Researcher: The target is the molybdate transport system substrate-binding protein from Afipia sp. GAS231: MIITSSAFGAELVVMSSVGARSVMDELGPQFERASGVVLSFRYDTAAALQRAMEDGARFDVAVLTSPVMSVLTAANKIAGADQSTFASALIAVAVKHGAAKPDISTREMFVQTLLSADKISYAKEGASGQHFQRVLKQLNLDEALRDKLLPMTGAKEIEAVADGLATLGVQLTSEILPVKGVDLVGPFPGDLQNRTELKIAVSTESKSTDLARRFIAYATSSAAAEVIRAKGMIPP

The starting design is a 73-residue minibinder: SLDDAIKADKAQVKSMPIVVAFMYKKYQKKKNSGKSSPAEVAKAKRDLIEAIKDYIADIKKYIKKLKEKLKQQ

The predicted pose of the binder on its target:
Amino acid sequence: MIITSSAFGAELVVMSSVGARSVMDELGPQFERASGVVLSFRYDTAAALQRAMEDGARFDVAVLTSPVMSVLTAANKIAGADQSTFASALIAVAVKHGAAKPDISTREMFVQTLLSADKISYAKEGASGQHFQRVLKQLNLDEALRDKLLPMTGAKEIEAVADGLATLGVQLTSEILPVKGVDLVGPFPGDLQNRTELKIAVSTESKSTDLARRFIAYATSSAAAEVIRAKGMIPP
Amino acid sequence: SLDDAIKADKAQVKSMPIVVAFMYKKYQKKKNSGKSSPAEVAKAKRDLIEAIKDYIADIKKYIKKLKEKLKQQ
Repeated sequence: MIITSSAFGAELVVMSSVGARSVMDELGPQFERASGVVLSFRYDTAAALQRAMEDGARFDVAVLTSPVMSVLTAANKIAGADQSTFASALIAVAVKHGAAKPDISTREMFVQTLLSADKISYAKEGASGQHFQRVLKQLNLDEALRDKLLPMTGAKEIEAVADGLATLGVQLTSEILPVKGVDLVGPFPGDLQNRTELKIAVSTESKSTDLARRFIAYATSSAAAEVIRAKGMIPP
Repeated sequence: SLDDAIKADKAQVKSMPIVVAFMYKKYQKKKNSGKSSPAEVAKAKRDLIEAIKDYIADIKKYIKKLKEKLKQQ
């Protein structure tokens, strides 16, 4: 890594779905060491990042869900060329560390697990919480679970499980694994799952497109795939 | 239906004091710990305020639907 007295190495601004944070926390420093590029990350829900980008936020690289990526491409905020699949996320269940892990491997066992819970926390906004609500409607559980649901903001839904406020938490595997005080039960079973694809692409307004492409190549490399798996995501 | 939506809004309103109390506990813990930075304490305070605003918004949604049902009578 080479740093000049007038500036550090070239900077890339990466705006990324929070679902990829644990992966990027490892990949980012690896890329910085290998390239001398300085990375600046901004994490939020894909919906919040979309609003920021539409409002003129400057960025070089975006890591977003496929639907949000498509909207921003149509809005000419993200280049249509050079988009890559970065990783897929699974929606999963967490329990407090040391609690018994229910069997959720089938639809029927998943339903029984939800009905047996005292409180179930989930993200009020974002892909995992929106999907969970669709699953409840699909299973006709809206009424039965109505008084058990804790929609949480501020990314507190898994912390609520760790602290004992909720019996079950629903979130992406990649957002469960880094939280202390919880254990992963497993992914939503079968057709109740919604594998959330994250894409990675370059901003149409980037003045550092060559460096952005180098980061994307690194983030989609075989070495990055090992990090992606370790953090609970699925590489392409 | 409007009746189903009213039941859903009522349940969400009933859940929010639990969420607010949780956010309050998190804020108090950080404020009183002596180990949290001013930025961390400020974030916990903003999270609490946001939860309170969400609670008020949920109450307003519930009241709006109740008024709509009264107009159907």

Where do they meet?

Modeller: The structures and binding effects here are all computed, not measured. The binder's first helix covers a hydrophobic patch formed by target Leu150, Pro151, Met152, Ala160 and Leu165. At its edge, binder Lys26 forms salt bridges with target Glu159 and Asp163. From the second helix, binder Asp58 pairs with target Lys124.

Researcher: Does phenylalanine 22 to tyrosine give better affinity than the starting design has?

Modeller: Yes, far better predicted affinity. This first-helix ring rests against target Met152, Ala160, Asp163 and Leu165. Tyrosine keeps that packing and adds a hydrogen bond to Asp163, so it probably suits a spot where hydrophobic surface meets a carboxylate. This variant becomes the running best.

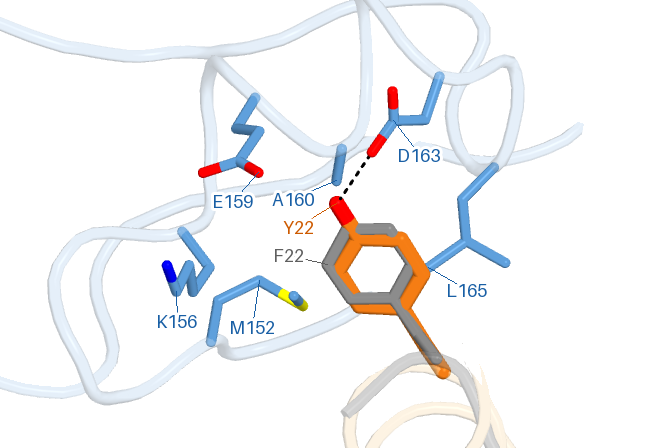
Phenylalanine 22 to tyrosine beside target Met152, Ala160, Asp163 and Leu165, with the old side chain gray, the new one orange and target residues blue. These views use one predicted model apiece and draw its polar contacts as dashes; the text follows the consensus of the predictions, so the two can differ.

Researcher: How is the thermodynamic favourability of binding affected by tyrosine 22 to leucine?

Modeller: It is predicted to fall sharply. Leucine gives up the ring's contacts and hydrogen bond, touching target Leu150 instead. The binder shifts, and its Val19 and Met23 leave target Met152 and Lys156, respectively. Hydrophobicity alone seems insufficient here.

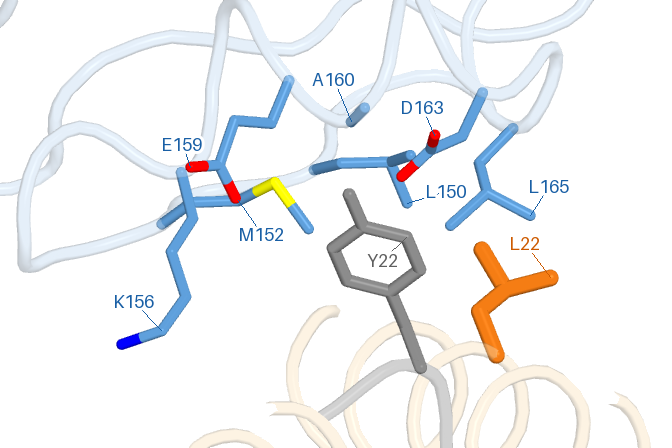
Tyrosine 22 to leucine, with target Leu150, Met152, Asp163 and Leu165.

Researcher: I'm deciding whether to order alanine 51 to methionine. Does it bind better or worse than the running best?

Modeller: Far worse, by prediction. Ala51, on the binder's second helix, only grazes target Thr153. Methionine packs against it, while binder Lys26 loses its packing on target Glu159. The added bulk may disturb how the helices sit.

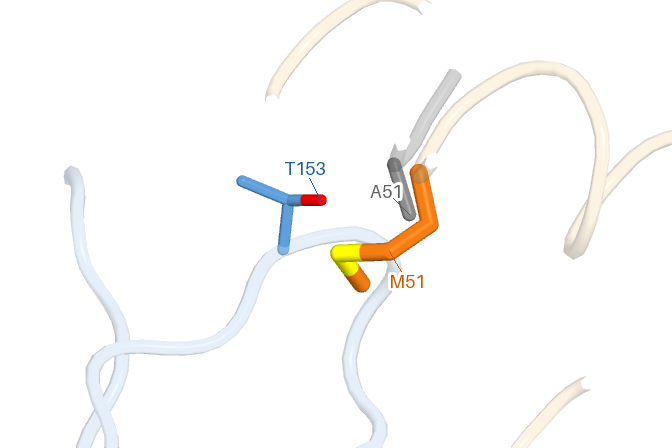
Alanine 51 to methionine, with target Thr153.

Researcher: Does alanine 51 to leucine improve affinity?

Modeller: No, modelled affinity is much poorer. Leucine makes as little contact with target Thr153 as alanine does, and binder Asp47 loses its salt bridge to target Lys156. Both larger side chains fare badly, suggesting this position needs to stay small.

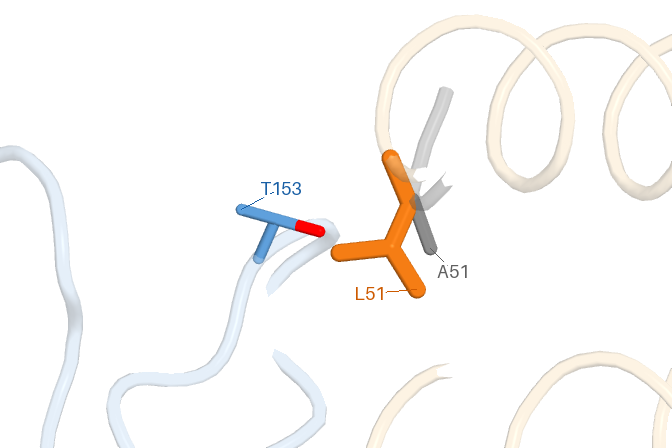
Alanine 51 to leucine, with target Thr153.

Researcher: What does tyrosine 22 to asparagine do to the favourability of binding?

Modeller: It drops steeply in the prediction. The binder has no reliable placement, so new contacts can't be described. Asparagine can form hydrogen bonds, but presumably can't replace the ring's broad contact with target Met152, Ala160 and Leu165.

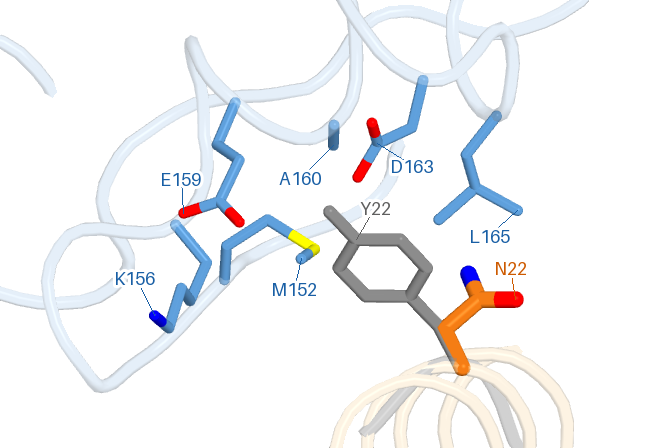
Tyrosine 22 to asparagine, laid onto the earlier design's pose, with target Met152, Ala160, Asp163 and Leu165.

Researcher: Would serine 15 to proline bind better or worse?

Modeller: Neither; expected binding is about the same. This first-helix serine skims target Leu149, Leu150 and Pro151. Proline settles against Pro151, and binder Asp54 gains a hydrogen bond to target Thr153, but binder Lys14 nears the similarly charged target Arg146. Gains and costs may cancel, and serine stays.

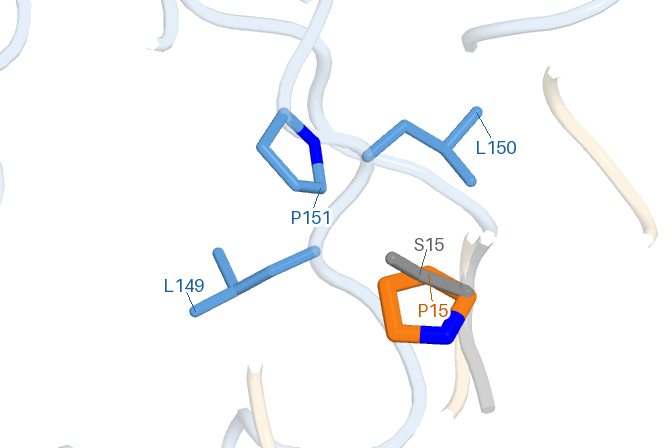
Serine 15 to proline, with target Leu149, Leu150 and Pro151.

Researcher: Does glutamine 12 to glutamate give better affinity than the running best has?

Modeller: No, about equal computed affinity. In the running best, this first-helix glutamine lightly touches target Lys124 and Pro151. Glutamate forms a salt bridge with the former and packs against the latter. Exposed salt bridges often barely repay the cost of shedding water, which may apply here. The edit isn't kept.

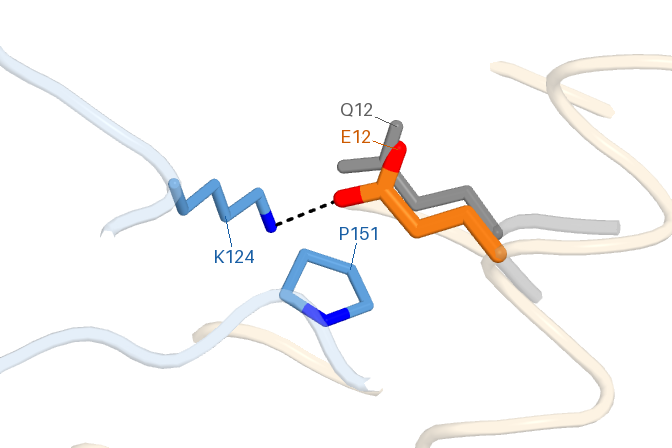
Glutamine 12 to glutamate, with target Lys124 and Pro151.

Researcher: How does lysine 26 to arginine affect the favourability of binding?

Modeller: It is essentially unaffected in the model. Lysine pairs with target Glu159 and Asp163. Arginine keeps only the Glu159 bridge and leans on target Lys156, where extra packing may be offset by repulsion between positive charges. Lysine stays.

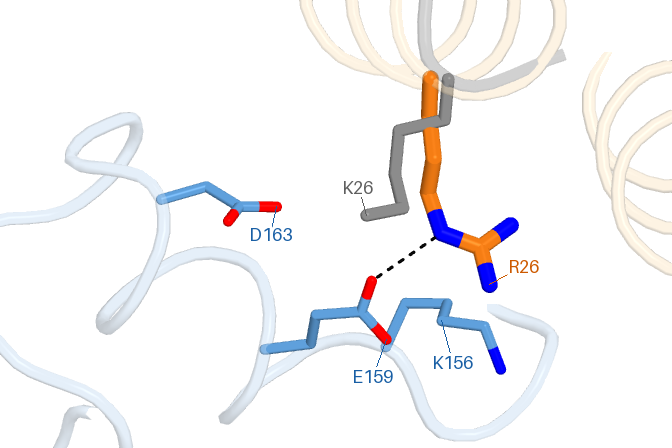
Lysine 26 to arginine, with target Lys156, Glu159 and Asp163.

Researcher: If I order methionine 16 to tyrosine, should I expect better or worse binding?

Modeller: Worse; predicted binding drops. This first-helix methionine brushes target Lys124 and Pro151. Tyrosine adds only a glancing touch on target Thr153, and binder Lys26 stops packing against target Glu159. These small differences don't clearly explain the loss.

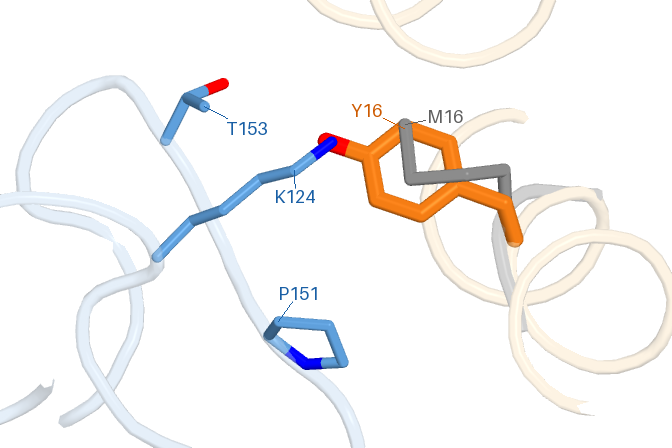
Methionine 16 to tyrosine, with target Lys124, Pro151 and Thr153.

Researcher: Does aspartate 54 to glutamate improve affinity?

Modeller: Yes, predicted affinity is better. From the second helix, aspartate scarcely reaches target Lys124 and Thr153. Glutamate, a carbon longer, packs against both and forms a salt bridge with Lys124, which binder Met16 now packs against too. That reach seems to outweigh the nearby negative charge of target Glu125 and the loss of binder Lys26's packing on target Glu159. Glu54 joins Tyr22 in the running best.

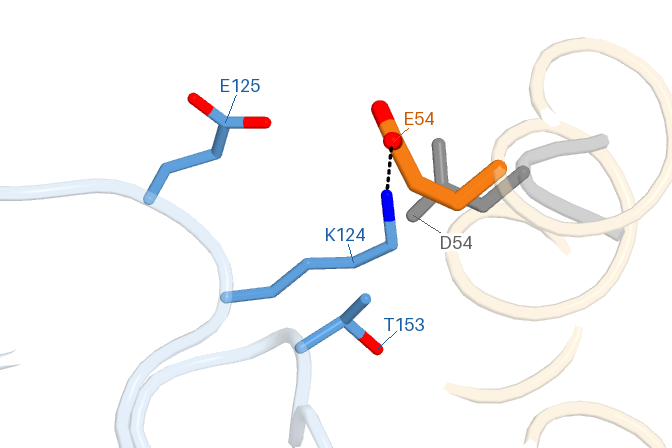
Aspartate 54 to glutamate, with target Lys124, Glu125 and Thr153.

Researcher: What happens to the favourability of binding with glutamine 28 to methionine?

Modeller: It is computed to go down greatly. Neither side chain at this first-helix position holds a steady contact with the target. Elsewhere, binder Met16 and Glu54 lose their packing on target Lys124, as does binder Glu50 on target Thr153. The contacts don't reveal why the effect spreads.

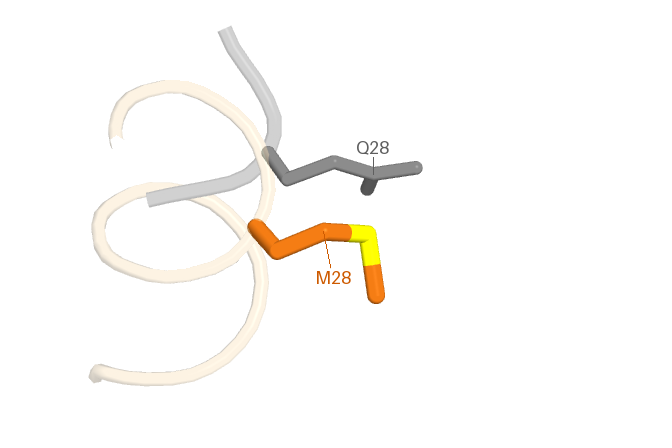
Glutamine 28 to methionine, with no target residue close enough to draw.

Researcher: Does isoleucine 18 to tyrosine bind better or worse than the running best?

Modeller: Much worse, as modelled. This first-helix isoleucine rests on target Leu150, and tyrosine also reaches target Lys119 and Leu165. However, binder Met16, Val19 and Glu50 lose their packing on target Lys124, Met152 and Thr153, respectively. The ring may win its contacts at the expense of the wider fit.

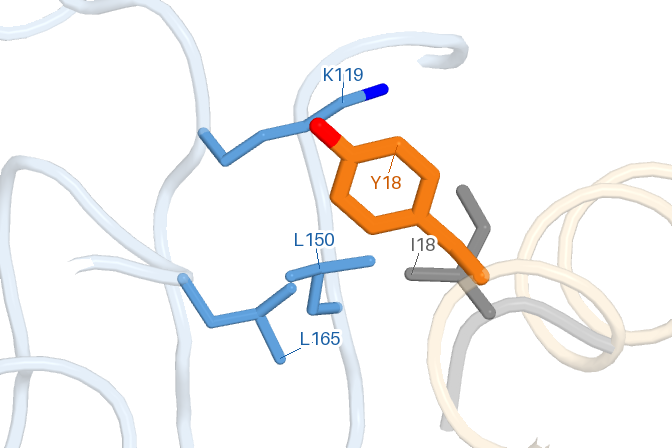
Isoleucine 18 to tyrosine, with target Lys119, Leu150 and Leu165.

Researcher: Is affinity better with tyrosine 22 to threonine?

Modeller: No, it is predicted to be far poorer, and the binder's position becomes uncertain. Threonine has a hydroxyl too, but is probably too short to cover target Met152 and Leu165 or reach Asp163 as tyrosine does.

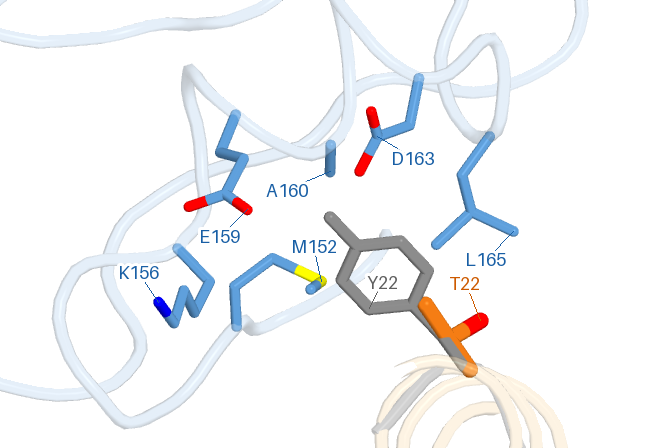
Tyrosine 22 to threonine, laid onto the earlier design's pose, with target Met152, Asp163 and Leu165.

Researcher: How is the favourability of binding affected by lysine 14 to proline?

Modeller: The prediction is a large decline. Lysine forms a salt bridge with target Asp147, whereas proline makes no lasting contact, and packing around target Lys124 and Thr153 also loosens. Proline might distort the first helix, though it is tolerated at position 15, so any such cost would depend on position.

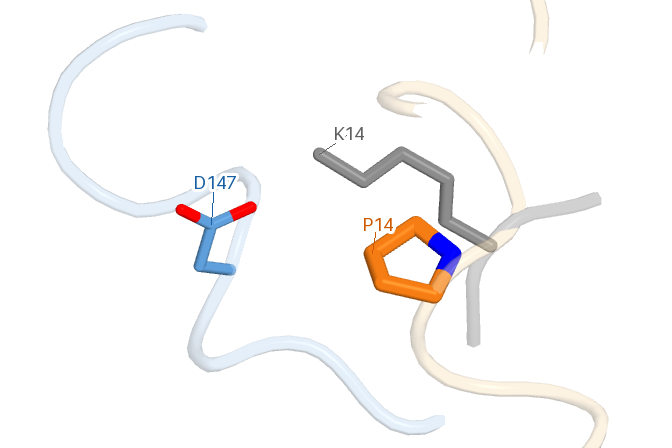
Lysine 14 to proline, with target Asp147.

Researcher: I'm considering ordering aspartate 47 to tyrosine. Is binding better or worse?

Modeller: Neither; it is predicted to be about the same. This second-helix position trades a salt bridge with target Lys156 for packing against that lysine and target Gly154. Binder Lys43 also no longer sits near Lys156's positive charge. The exchange looks even, and aspartate stays.

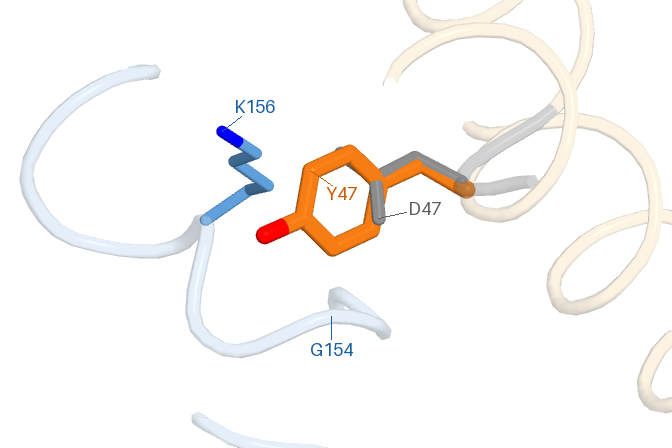
Aspartate 47 to tyrosine, with target Gly154 and Lys156.

Researcher: Does valine 19 to arginine give better affinity?

Modeller: No, much poorer computed affinity. This first-helix valine sits against target Met152. Arginine keeps that contact, packs against target Pro151 and hydrogen-bonds to its backbone, but binder Met16 and Glu50 lose their packing on target Lys124 and Thr153. A long, charged side chain probably fits this hydrophobic spot poorly.

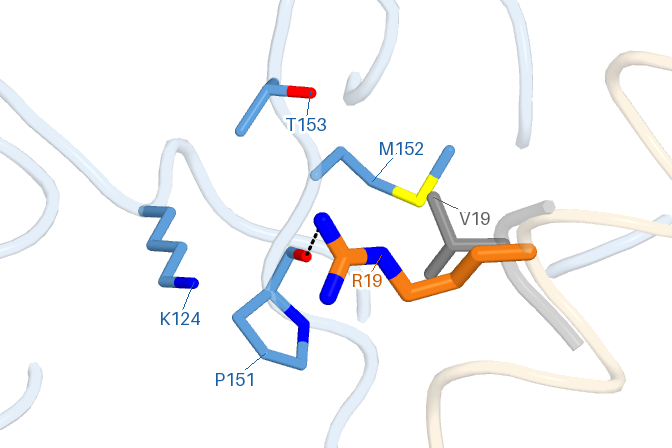
Valine 19 to arginine, with target Lys124, Pro151, Met152 and Thr153.

Researcher: Which design is best overall?

Modeller: The one carrying phenylalanine 22 to tyrosine and aspartate 54 to glutamate. It has a confidently modelled interface and is predicted to bind far better than the start. Its sequence is: SLDDAIKADKAQVKSMPIVVAYMYKKYQKKKNSGKSSPAEVAKAKRDLIEAIKEYIADIKKYIKKLKEKLKQQ

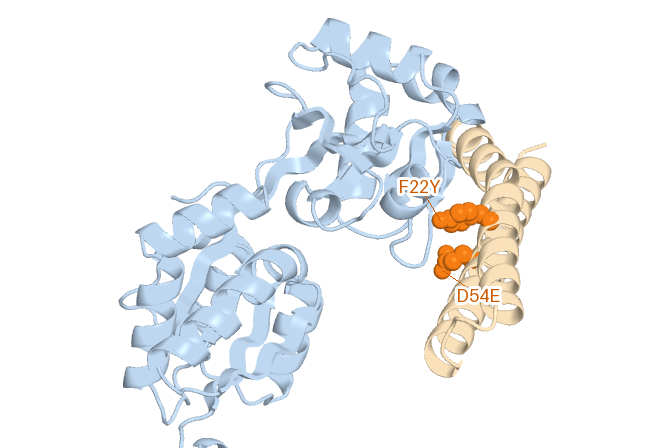
The whole final complex, with the target pale blue, the binder pale orange and the changed binder side chains, Tyr22 and Glu54, as orange spheres.

Researcher: What does this target want from a binder?

Modeller: The predictions favour an aromatic ring at binder position 22, preferably tyrosine, covering target Met152, Ala160 and Leu165 while hydrogen-bonding to Asp163. Beside it, they favour compact hydrophobic residues, binder Ile18 and Val19, on target Leu150 and Met152. On the second helix, they prefer a small residue at 51 and an acid at 54 long enough to reach target Lys124.

Binder positions 12, 15, 26 and 47 tolerate the alternatives tried without gaining from them, while Lys14, Met16 and Gln28 fare better unchanged. The predictions argue against removing the ring at 22, putting proline at 14, or adding bulk at 18, 19 or 51, where new local contacts can come with losses across the interface.